Designing an antibody Fv against an acyl carrier protein

This site on an acyl carrier protein from Bacteroidota poses a mixed chemical problem. Glutamates and aspartates crowd a helix and its adjoining loop, interspersed with a tyrosine and a few nonpolar side chains. Covering nonpolar surface is generally favorable, but stripping water from carboxylates is costly.

Target sequence: MKEELLYKIAEILEEDEITIEDELNGFDEWDSLTGLSIIALVDSEYNKTLSNEQIKQFVTVGDLVAFILE

Starting design: VH: EVQLVESGGGLVQPGGSLRLSCAASGFTGPSPKMNWVRQAPGKGLEWVSYIKLRSGKSYYADSVKGRFTISRDNAKNSLYLQMNSLRAEDTAVYYCARNEYVLVDLIVFSIIKYWGQGTLVTVSS VL: DIVMTQSPLSLPVTPGEPASISCRSSQSLLSSTGYNRLDWYLQKPGQSPQLLIYLASNRLSGVPDRFSGSGSGTDFTLKISRVEAEDVGVYYCMQSLGLPTFGQGTRLEIK

Folding the sequences together gives this model.
């Protein structure tokens, strides 16, 4: 569950190295398009609704993971 | 049961062009990128290019910049290398290679794990 | 470009004896997470390269435990504790901290 989610986040961000401590704004690919991909992932595979406003409030990869898995 | 199969190699004159293809099958997990790696006869491995599969951003070795173009078709699970202005030193077996994610201490890493059998490109007068 | 230098380039070994291959990089391969972006590949005669060791010391599943990797920063070593006939081939180190680059290769042969 957590491992699979981390892999999917890594794929969306297209990064060679990702940890839960990484700040989302530190990734070149963190933008509105990847944000929409995260929203779609959360809705389709984790049955949660994530708004654009909520996604902007996450600071780290860990924040995002904690929300999705709670 | 995963497989990468290169095709499109052959004999071409200097200054000519050739397009390589790589068909991927059996992969079920995510991957960030795919690569071309070449090996001149009797020589070592030389990384040529990779493309990020989602964004399409591409990166090249200095030796091929401006002459080679990597591309992919995600719907067909295929990777391509358009090679223009070919030179004798481009003669090599060209391998398609695919990255895979691994997890170490809660850190996700991307590593080049899967390789095709290669396709031979010969650039000769 | 990060330059990878292997030694020796040719390594004849008696079966059952240990082998050691050195790989040196022109700059540190340590990433911000404290892991070395250094992988080892084997290319057996007539075959494609295959991954053995990733992140300097992690053996890929299915690779025999007689293979081990070590080192950090700029100096790395691949060791084979007891060489077998199936280990013949060319060994490459590769860095992935930047755009990938390979060492020149070390040809391991049975004498």
């Amino acid at each position: 569950m957590k491992e699979e989610l981390l892999y999917k986040i890594a794929e969306i961000l297209e990064e060679d190295e990702i940890t839960i401590e990484d700040e989302l704004n530190g990734f070149d690919e963190w933008d509105s398009l990847t944000g929409l991909s995260i929203i779609a992932l959360v809705d389709s595979e984790y049955n949660k609704t994530l708004s654009n406003e909520q996604i902007k409030q996450f600071v780290t990869v860990g924040d995002l993971v904690a929300f999705i898995l709670e | 049961e995963v497989q990468l199969v290169e095709s499109g190699g052959g004999l071409v004159q200097p200054g000519g062009s050739l397009r390589l293809s790589c068909a991927a099958s059996g992969f079920t997990g995510p991957s960030p990128k795919m690569n071309w790696v070449r090996q001149a006869p009797g020589k070592g491995l030389e990384w040529v290019s990779y493309i990020k599969l989602r964004s399409g951003k591409s990166y090249y070795a200095d030796s091929v910049k401006g002459r080679f173009t990597i591309s992919r078709d995600n719907a067909k699970n295929s990777l391509y290398l358009q090679m223009n202005s070919l030179r004798a030193e481009d003669t090599a077996v060209y391998y398609c290679a695919r990255n895979e994610y691994v997890l170490v201490d809660l850190i996700v890493f991307s590593i080049i794990k899967y390789w095709g059998q290669g396709t031979l490109v010969t650039v000769s007068s | 470009d990060i330059v990878m230098t292997q030694s020796p380039l040719s390594l004849p070994v008696t079966p059952g004896e240990p082998a050691s291959i050195s790989c040196r990089s022109s700059q540190s391969l340590l990433s911000s997470t404290g892991y070395n972006r250094l992988d080892w590949y084997l290319q057996k005669p007539g075959q494609s390269p295959q991954l053995l060791i990733y992140l300097a010391s992690n053996r890929l599943s299915g690779v025999p435990d007689r293979f081990s990797g070590s080192g950090s920063g700029t100096d790395f070593t691949l060791k084979i504790s007891r060489v077998e006939a199936e280990d013949v081939g060319v060994y490459y180190c590769m860095q992935s901290l930047g755009l990938p680059t390979f060492g020149q290769g070390t040809r391991l042969e049975i004498k």

All structures and changes in binding here are computed, with a model judging predicted interfaces, and none is measured. Binder residues carry H: for the heavy chain or L: for the light chain, numbered sequentially along each, while target residues have no prefix. The baseline is the best design so far.

Problem: H:Arg54 rests against Ile12 and Glu14, hydrogen-bonds to Ser37, and bonds to Glu14 through its backbone. L:Arg37 forms a salt bridge with Glu17 and a hydrogen bond to the Asp16 backbone. How does H:Arg54→Asn + L:Arg37→Leu fare?

Solution: It scores below the starting design, which remains the baseline. H:Asn54 keeps only the Glu14 contacts, and L:Leu37 merely grazes Glu17. Lost reach or positive charge could be responsible, but this design cannot separate the substitutions.

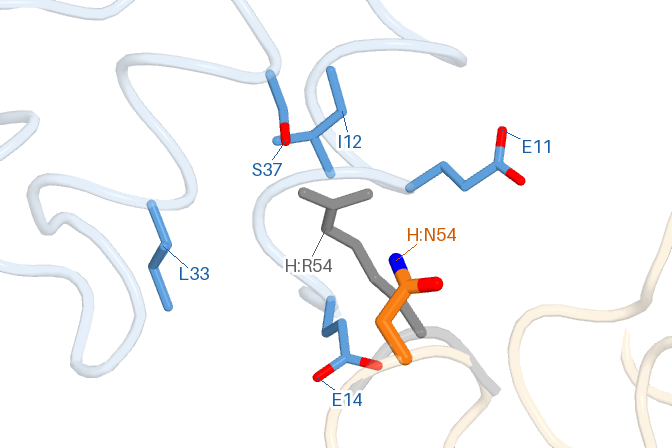
H:Arg54→Asn, with the old side chain gray, the new one orange, and target residues including Ile12, Glu14 and Ser37 blue. In every panel, a dashed line is a polar contact in that particular model; the description keeps to bonds found in a majority of the models.

Problem: H:Pro32, in CDR-H1, has no lasting contact with the target. What does H:Pro32→Ser do?

Solution: It is predicted to boost binding and joins the baseline. Serine only brushes Asp16, so contacts explain little. Removing the rigid proline may let the loop settle more comfortably.

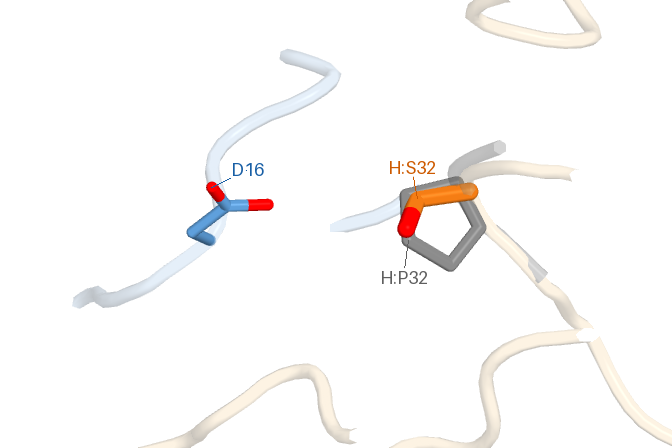
H:Pro32→Ser beside target Asp16.

Problem: H:Tyr101, in CDR-H3, lies against Tyr7, Ala10 and Glu11 and hydrogen-bonds to the Glu11 backbone. What follows from H:Tyr101→Phe?

Solution: The design ranks about level with the baseline, so tyrosine stays. Phenylalanine covers the same residues without the hydrogen bond, while the backbones of H:Ser31 and H:Leu53 gain bonds to Glu11 and Glu14, respectively. The ring seems to matter more than its hydroxyl.

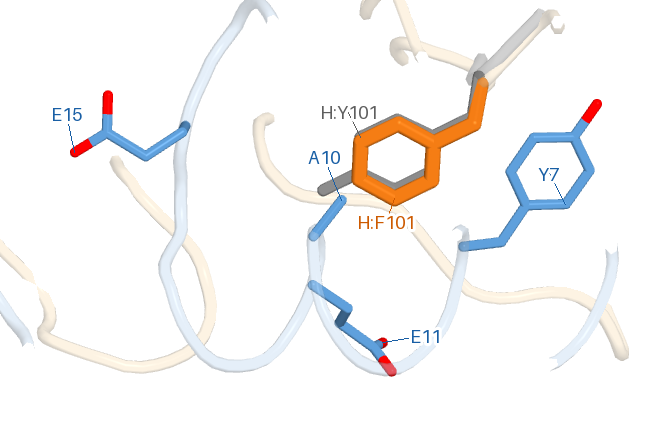
H:Tyr101→Phe with target Tyr7, Ala10 and Glu11.

Problem: H:Ser32 sits at the edge of contact with Asp16. How does H:Ser32→Gly compare?

Solution: Predicted binding is essentially unchanged, and serine stays. The glycine backbone bonds to Glu14 and H:Lys52 pairs with Glu29, but H:Pro30 leaves Tyr7 and Glu11, among other shifts. The tie fits the idea that removing proline is what helps here.

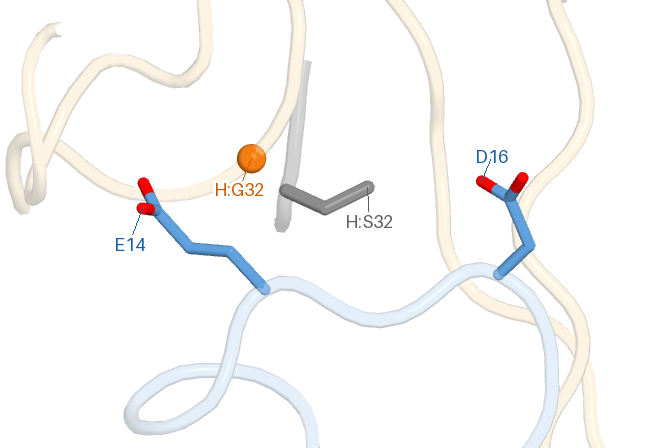
H:Ser32→Gly with target Glu14 and Asp16.

Problem: H:Arg54, in CDR-H2, reaches Ile12, Glu14 and Ser37, while H:Tyr101 covers Tyr7, Ala10 and Glu11. Where does H:Arg54→His + H:Tyr101→Pro rank?

Solution: It ranks far lower and is dropped. Histidine holds only Glu14, and proline only Tyr7. Both cover less of the target, and proline may also distort CDR-H3, though their shares of the loss are unknown.

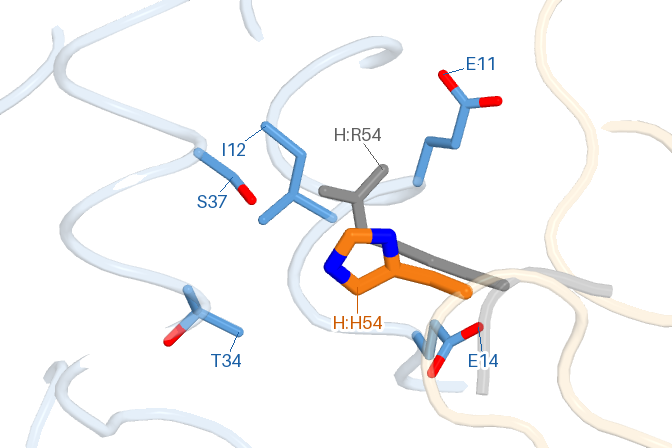
H:Arg54→His with target Ile12, Glu14 and Ser37.

Problem: L:Thr33, in CDR-L1, touches Glu17 and hydrogen-bonds to it. What is the effect of L:Thr33→Ile?

Solution: The result is a predicted loss, so threonine stays. In an altered pose, isoleucine meets Lys8, Glu11 and Leu41, bonding to Glu11 through its backbone. It has no hydroxyl to offer Glu17, which may unsettle the original arrangement.

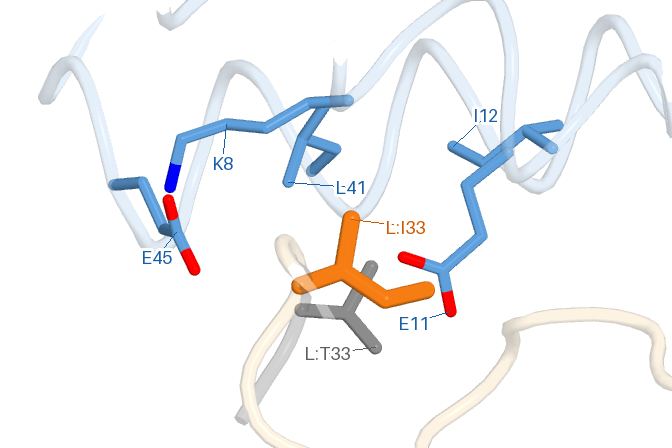
L:Thr33→Ile with target Lys8, Glu11 and Leu41, the old binder overlaid on the new pose.

Problem: H:Leu53, in CDR-H2, makes only glancing contact with Glu14. How does H:Leu53→Val score?

Solution: It scores below the baseline and is set aside. Valine gains a backbone hydrogen bond to Glu14, so the contacts do not explain the decline.

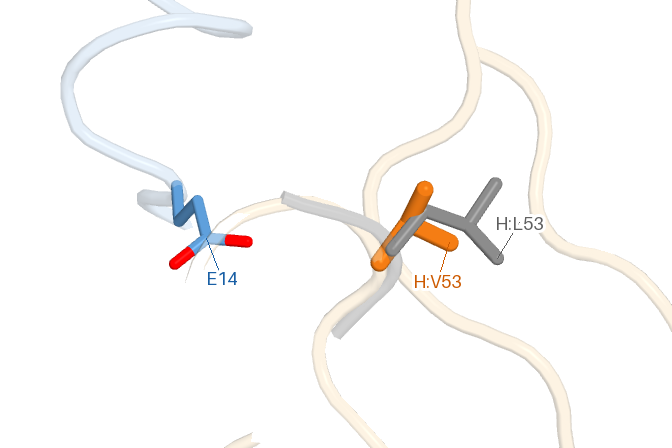
H:Leu53→Val beside target Glu14.

Problem: The H:Tyr101 ring sits on the helix at Tyr7, Ala10 and Glu11. What happens with H:Tyr101→Lys?

Solution: It is predicted to diminish binding greatly, and the baseline stands. The binder adopts a different pose, with lysine forming salt bridges to Glu29 and Asp31. Even on an acidic target, new charge pairs apparently cannot replace this ring's fit against the helix.

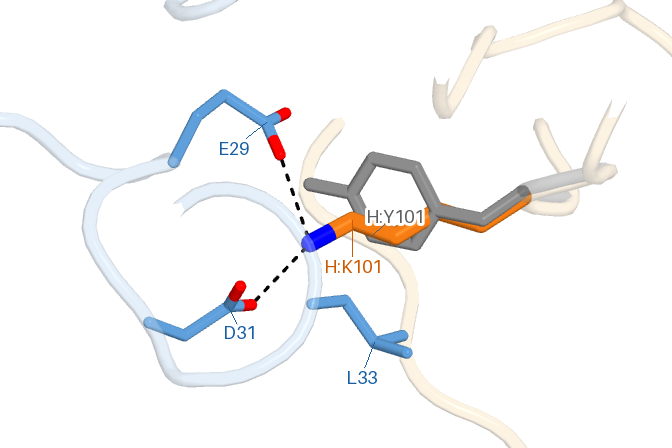
H:Tyr101→Lys with target Glu29, Asp31 and Leu33, the old binder overlaid on the new pose.

Problem: H:Val108, in CDR-H3, nestles against Leu6, Tyr7 and Ile18, and bonds backbone to backbone with Ile18. What does H:Val108→Trp bring?

Solution: The design ranks lower, so valine stays. Tryptophan keeps those contacts and adds packing and a hydrogen bond at Glu3, but H:Leu103 loses its hold on Tyr7. The bulky indole probably crowds its own loop.

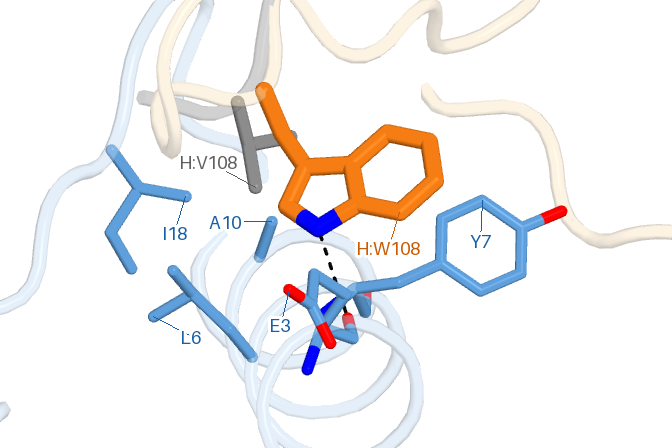
H:Val108→Trp with target Glu3, Leu6, Tyr7 and Ile18.

Problem: H:Pro30, in CDR-H1, touches Tyr7 and Glu11. H:Leu103, in CDR-H3, touches Glu3 and Tyr7, its backbone bonding to the latter. How does H:Pro30→Leu + H:Leu103→Phe fare?

Solution: It scores above the baseline, and both substitutions carry forward. H:Leu30 additionally reaches Lys8, H:Phe103 adds Leu6, and H:Arg54 gains a salt bridge to Glu11. Fuller coverage of the helix is a plausible cause, though neither substitution can be credited alone.

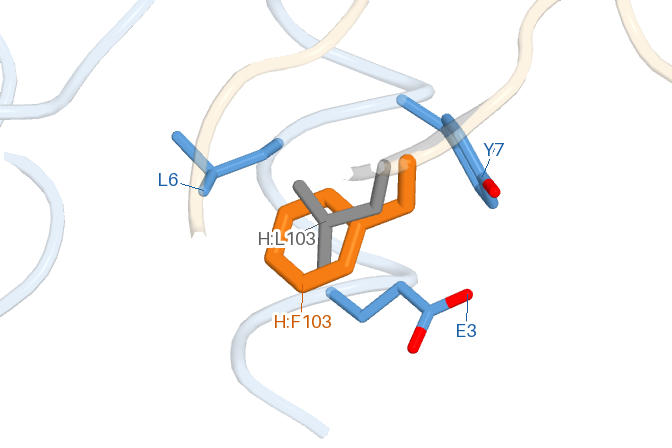
H:Leu103→Phe with target Glu3, Leu6 and Tyr7.

Problem: L:Arg37, in CDR-L1, still pairs with Glu17 and bonds to the Asp16 backbone. What does L:Arg37→Leu do by itself?

Solution: The design scores about the same, and arginine is retained. Leucine hardly reaches Glu17, so the salt bridge appears dispensable, perhaps because water serves the carboxylate equally well. This points toward H:Arg54→Asn as the cause of the earlier paired loss, although the baseline has since changed.

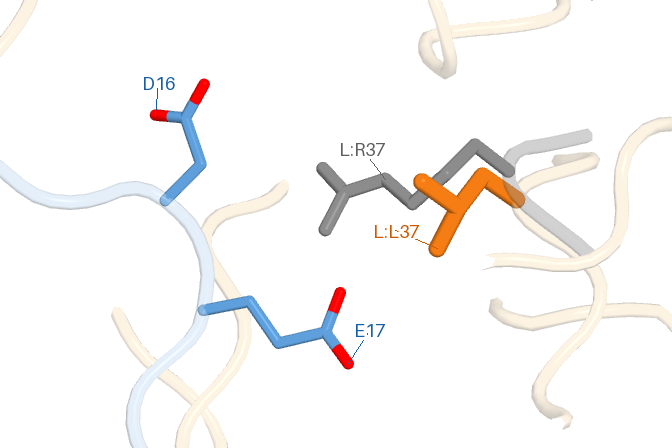
L:Arg37→Leu with target Asp16 and Glu17.

Problem: In CDR-H3, H:Val102 skims Tyr7, while H:Ser110 rests on Asp16 and shares a backbone hydrogen bond with it. Where does H:Val102→Asn + H:Ser110→Arg rank?

Solution: A large predicted loss leaves the baseline in place. H:Asn102 makes no stable contact. H:Arg110 adds a salt bridge to Asp16 and bonds to the Glu14 and Glu15 backbones, yet H:Leu30 comes off the helix. Arginine's bulk may displace the binder, or asparagine may reshape the loop.

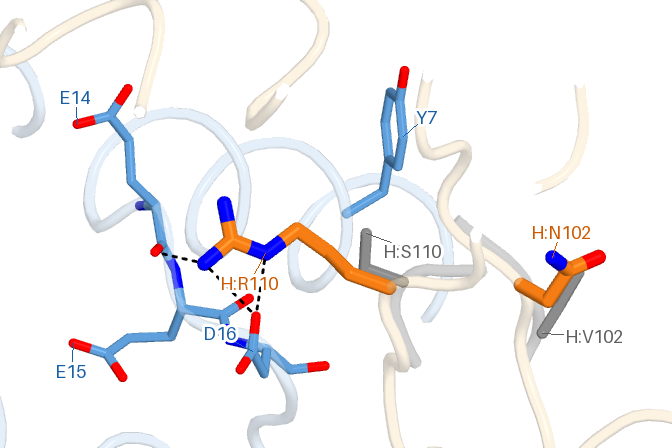
H:Val102→Asn + H:Ser110→Arg with target Tyr7, Glu14, Glu15 and Asp16.

Problem: H:Arg54 now contacts Ile12 and Glu14 and forms a salt bridge with Glu11, while L:Thr33 hydrogen-bonds to Glu17. What follows from H:Arg54→His + L:Thr33→Phe?

Solution: It scores far below the baseline and is discarded. Histidine loses Ile12 and the salt bridge. Phenylalanine lies against Glu17, Thr19 and Asp22 without the hydrogen bond. Each removes a polar partner from a carboxylate, so either or both may be responsible.

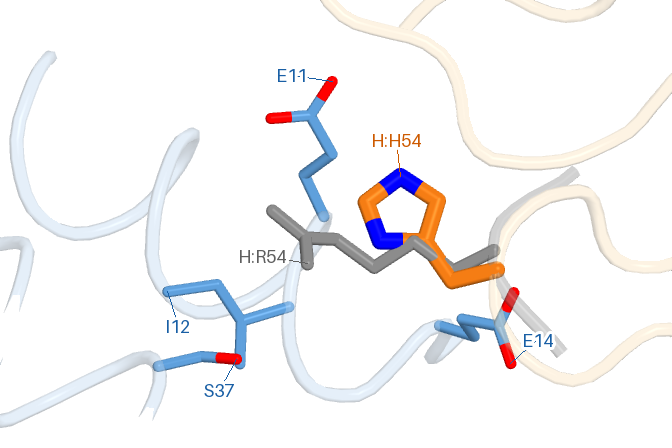
H:Arg54→His with target Glu11, Ile12 and Glu14.

Problem: H:Leu30 covers Tyr7, Lys8 and Glu11, and H:Ser110 meets Asp16 through packing and a backbone bond. How does H:Leu30→Tyr + H:Ser110→Asn compare?

Solution: The pair yields a predicted gain and becomes the baseline. Tyrosine extends along the helix to touch and hydrogen-bond to Glu4, while asparagine adds a hydrogen bond to Asp16. H:Arg54 trades its Glu11 salt bridge for a bond to Ser37. Neutral donors that reach carboxylates while preserving the packing may explain the gain, but neither substitution is tested alone.

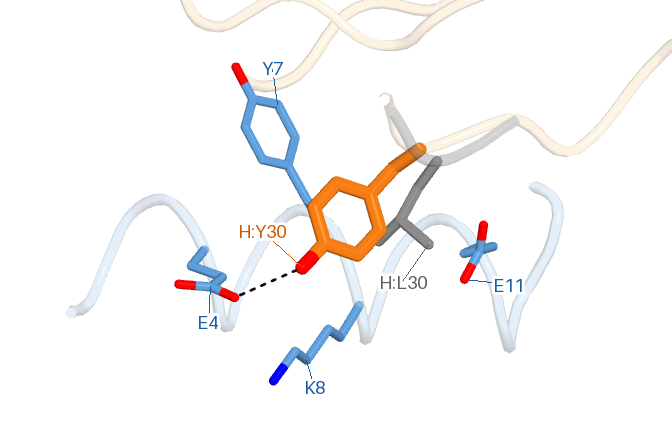
H:Leu30→Tyr with target Glu4, Tyr7, Lys8 and Glu11.

Problem: H:Phe103 lies against Glu3, Leu6 and Tyr7, with its backbone bonded to Tyr7. What is the effect of H:Phe103→His?

Solution: The ranking hardly moves, so phenylalanine stays. Histidine gives up Leu6 but adds a side-chain hydrogen bond to Tyr7, and H:Leu106 picks up Lys2 and Glu3. These changes may roughly cancel.

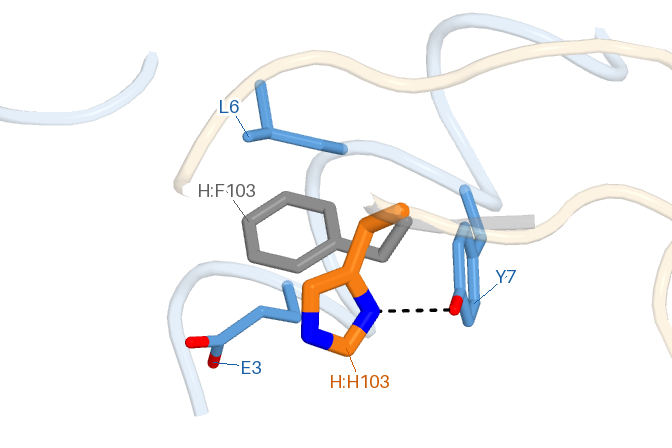
H:Phe103→His with target Glu3, Leu6 and Tyr7.

The best design overall carries H:Pro30→Tyr + H:Pro32→Ser + H:Leu103→Phe + H:Ser110→Asn. It ranks far higher than the start, and its interface is predicted with confidence.

Final design: VH: EVQLVESGGGLVQPGGSLRLSCAASGFTGYSSKMNWVRQAPGKGLEWVSYIKLRSGKSYYADSVKGRFTISRDNAKNSLYLQMNSLRAEDTAVYYCARNEYVFVDLIVFNIIKYWGQGTLVTVSS VL: DIVMTQSPLSLPVTPGEPASISCRSSQSLLSSTGYNRLDWYLQKPGQSPQLLIYLASNRLSGVPDRFSGSGSGTDFTLKISRVEAEDVGVYYCMQSLGLPTFGQGTRLEIK

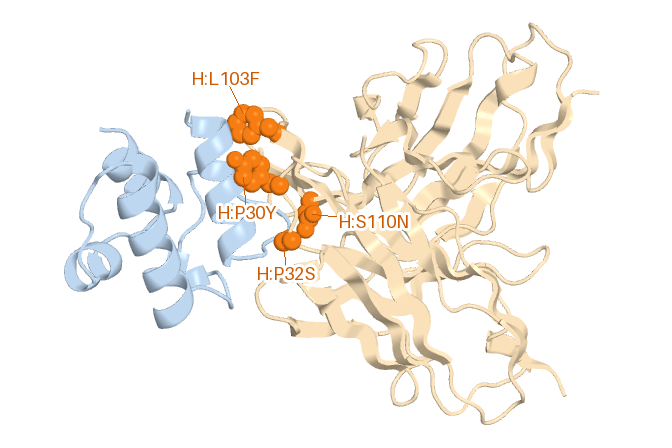
The final complex, with the target pale blue, the binder pale orange, and side chains that differ from the start as orange spheres.

The predictions favor a binder that covers the helix around Tyr7 with rings: tyrosine at H:30, tyrosine or phenylalanine at H:101, and phenylalanine or histidine at H:103. They prefer compact valine at H:108, leucine over valine at H:53, and serine or glycine over proline at H:32. Along the acidic loop, they favor long arginine at H:54 by Glu14 and modest hydrogen-bond donors, with asparagine at H:110 facing Asp16 and threonine at L:33 near Glu17. The preferences at H:30, H:54 and H:110, and for a ring over leucine at H:103, rest on paired substitutions.

Positive charge alone is a poor guide to predicted binding, since the L:37 salt bridge appears optional and designs with lysine at H:101 or arginine at H:110 rank far lower. The predictions disfavor removing the H:101 ring, shortening H:54, making L:33 hydrophobic, and adding bulk that wins local contacts while pulling other residues off the helix.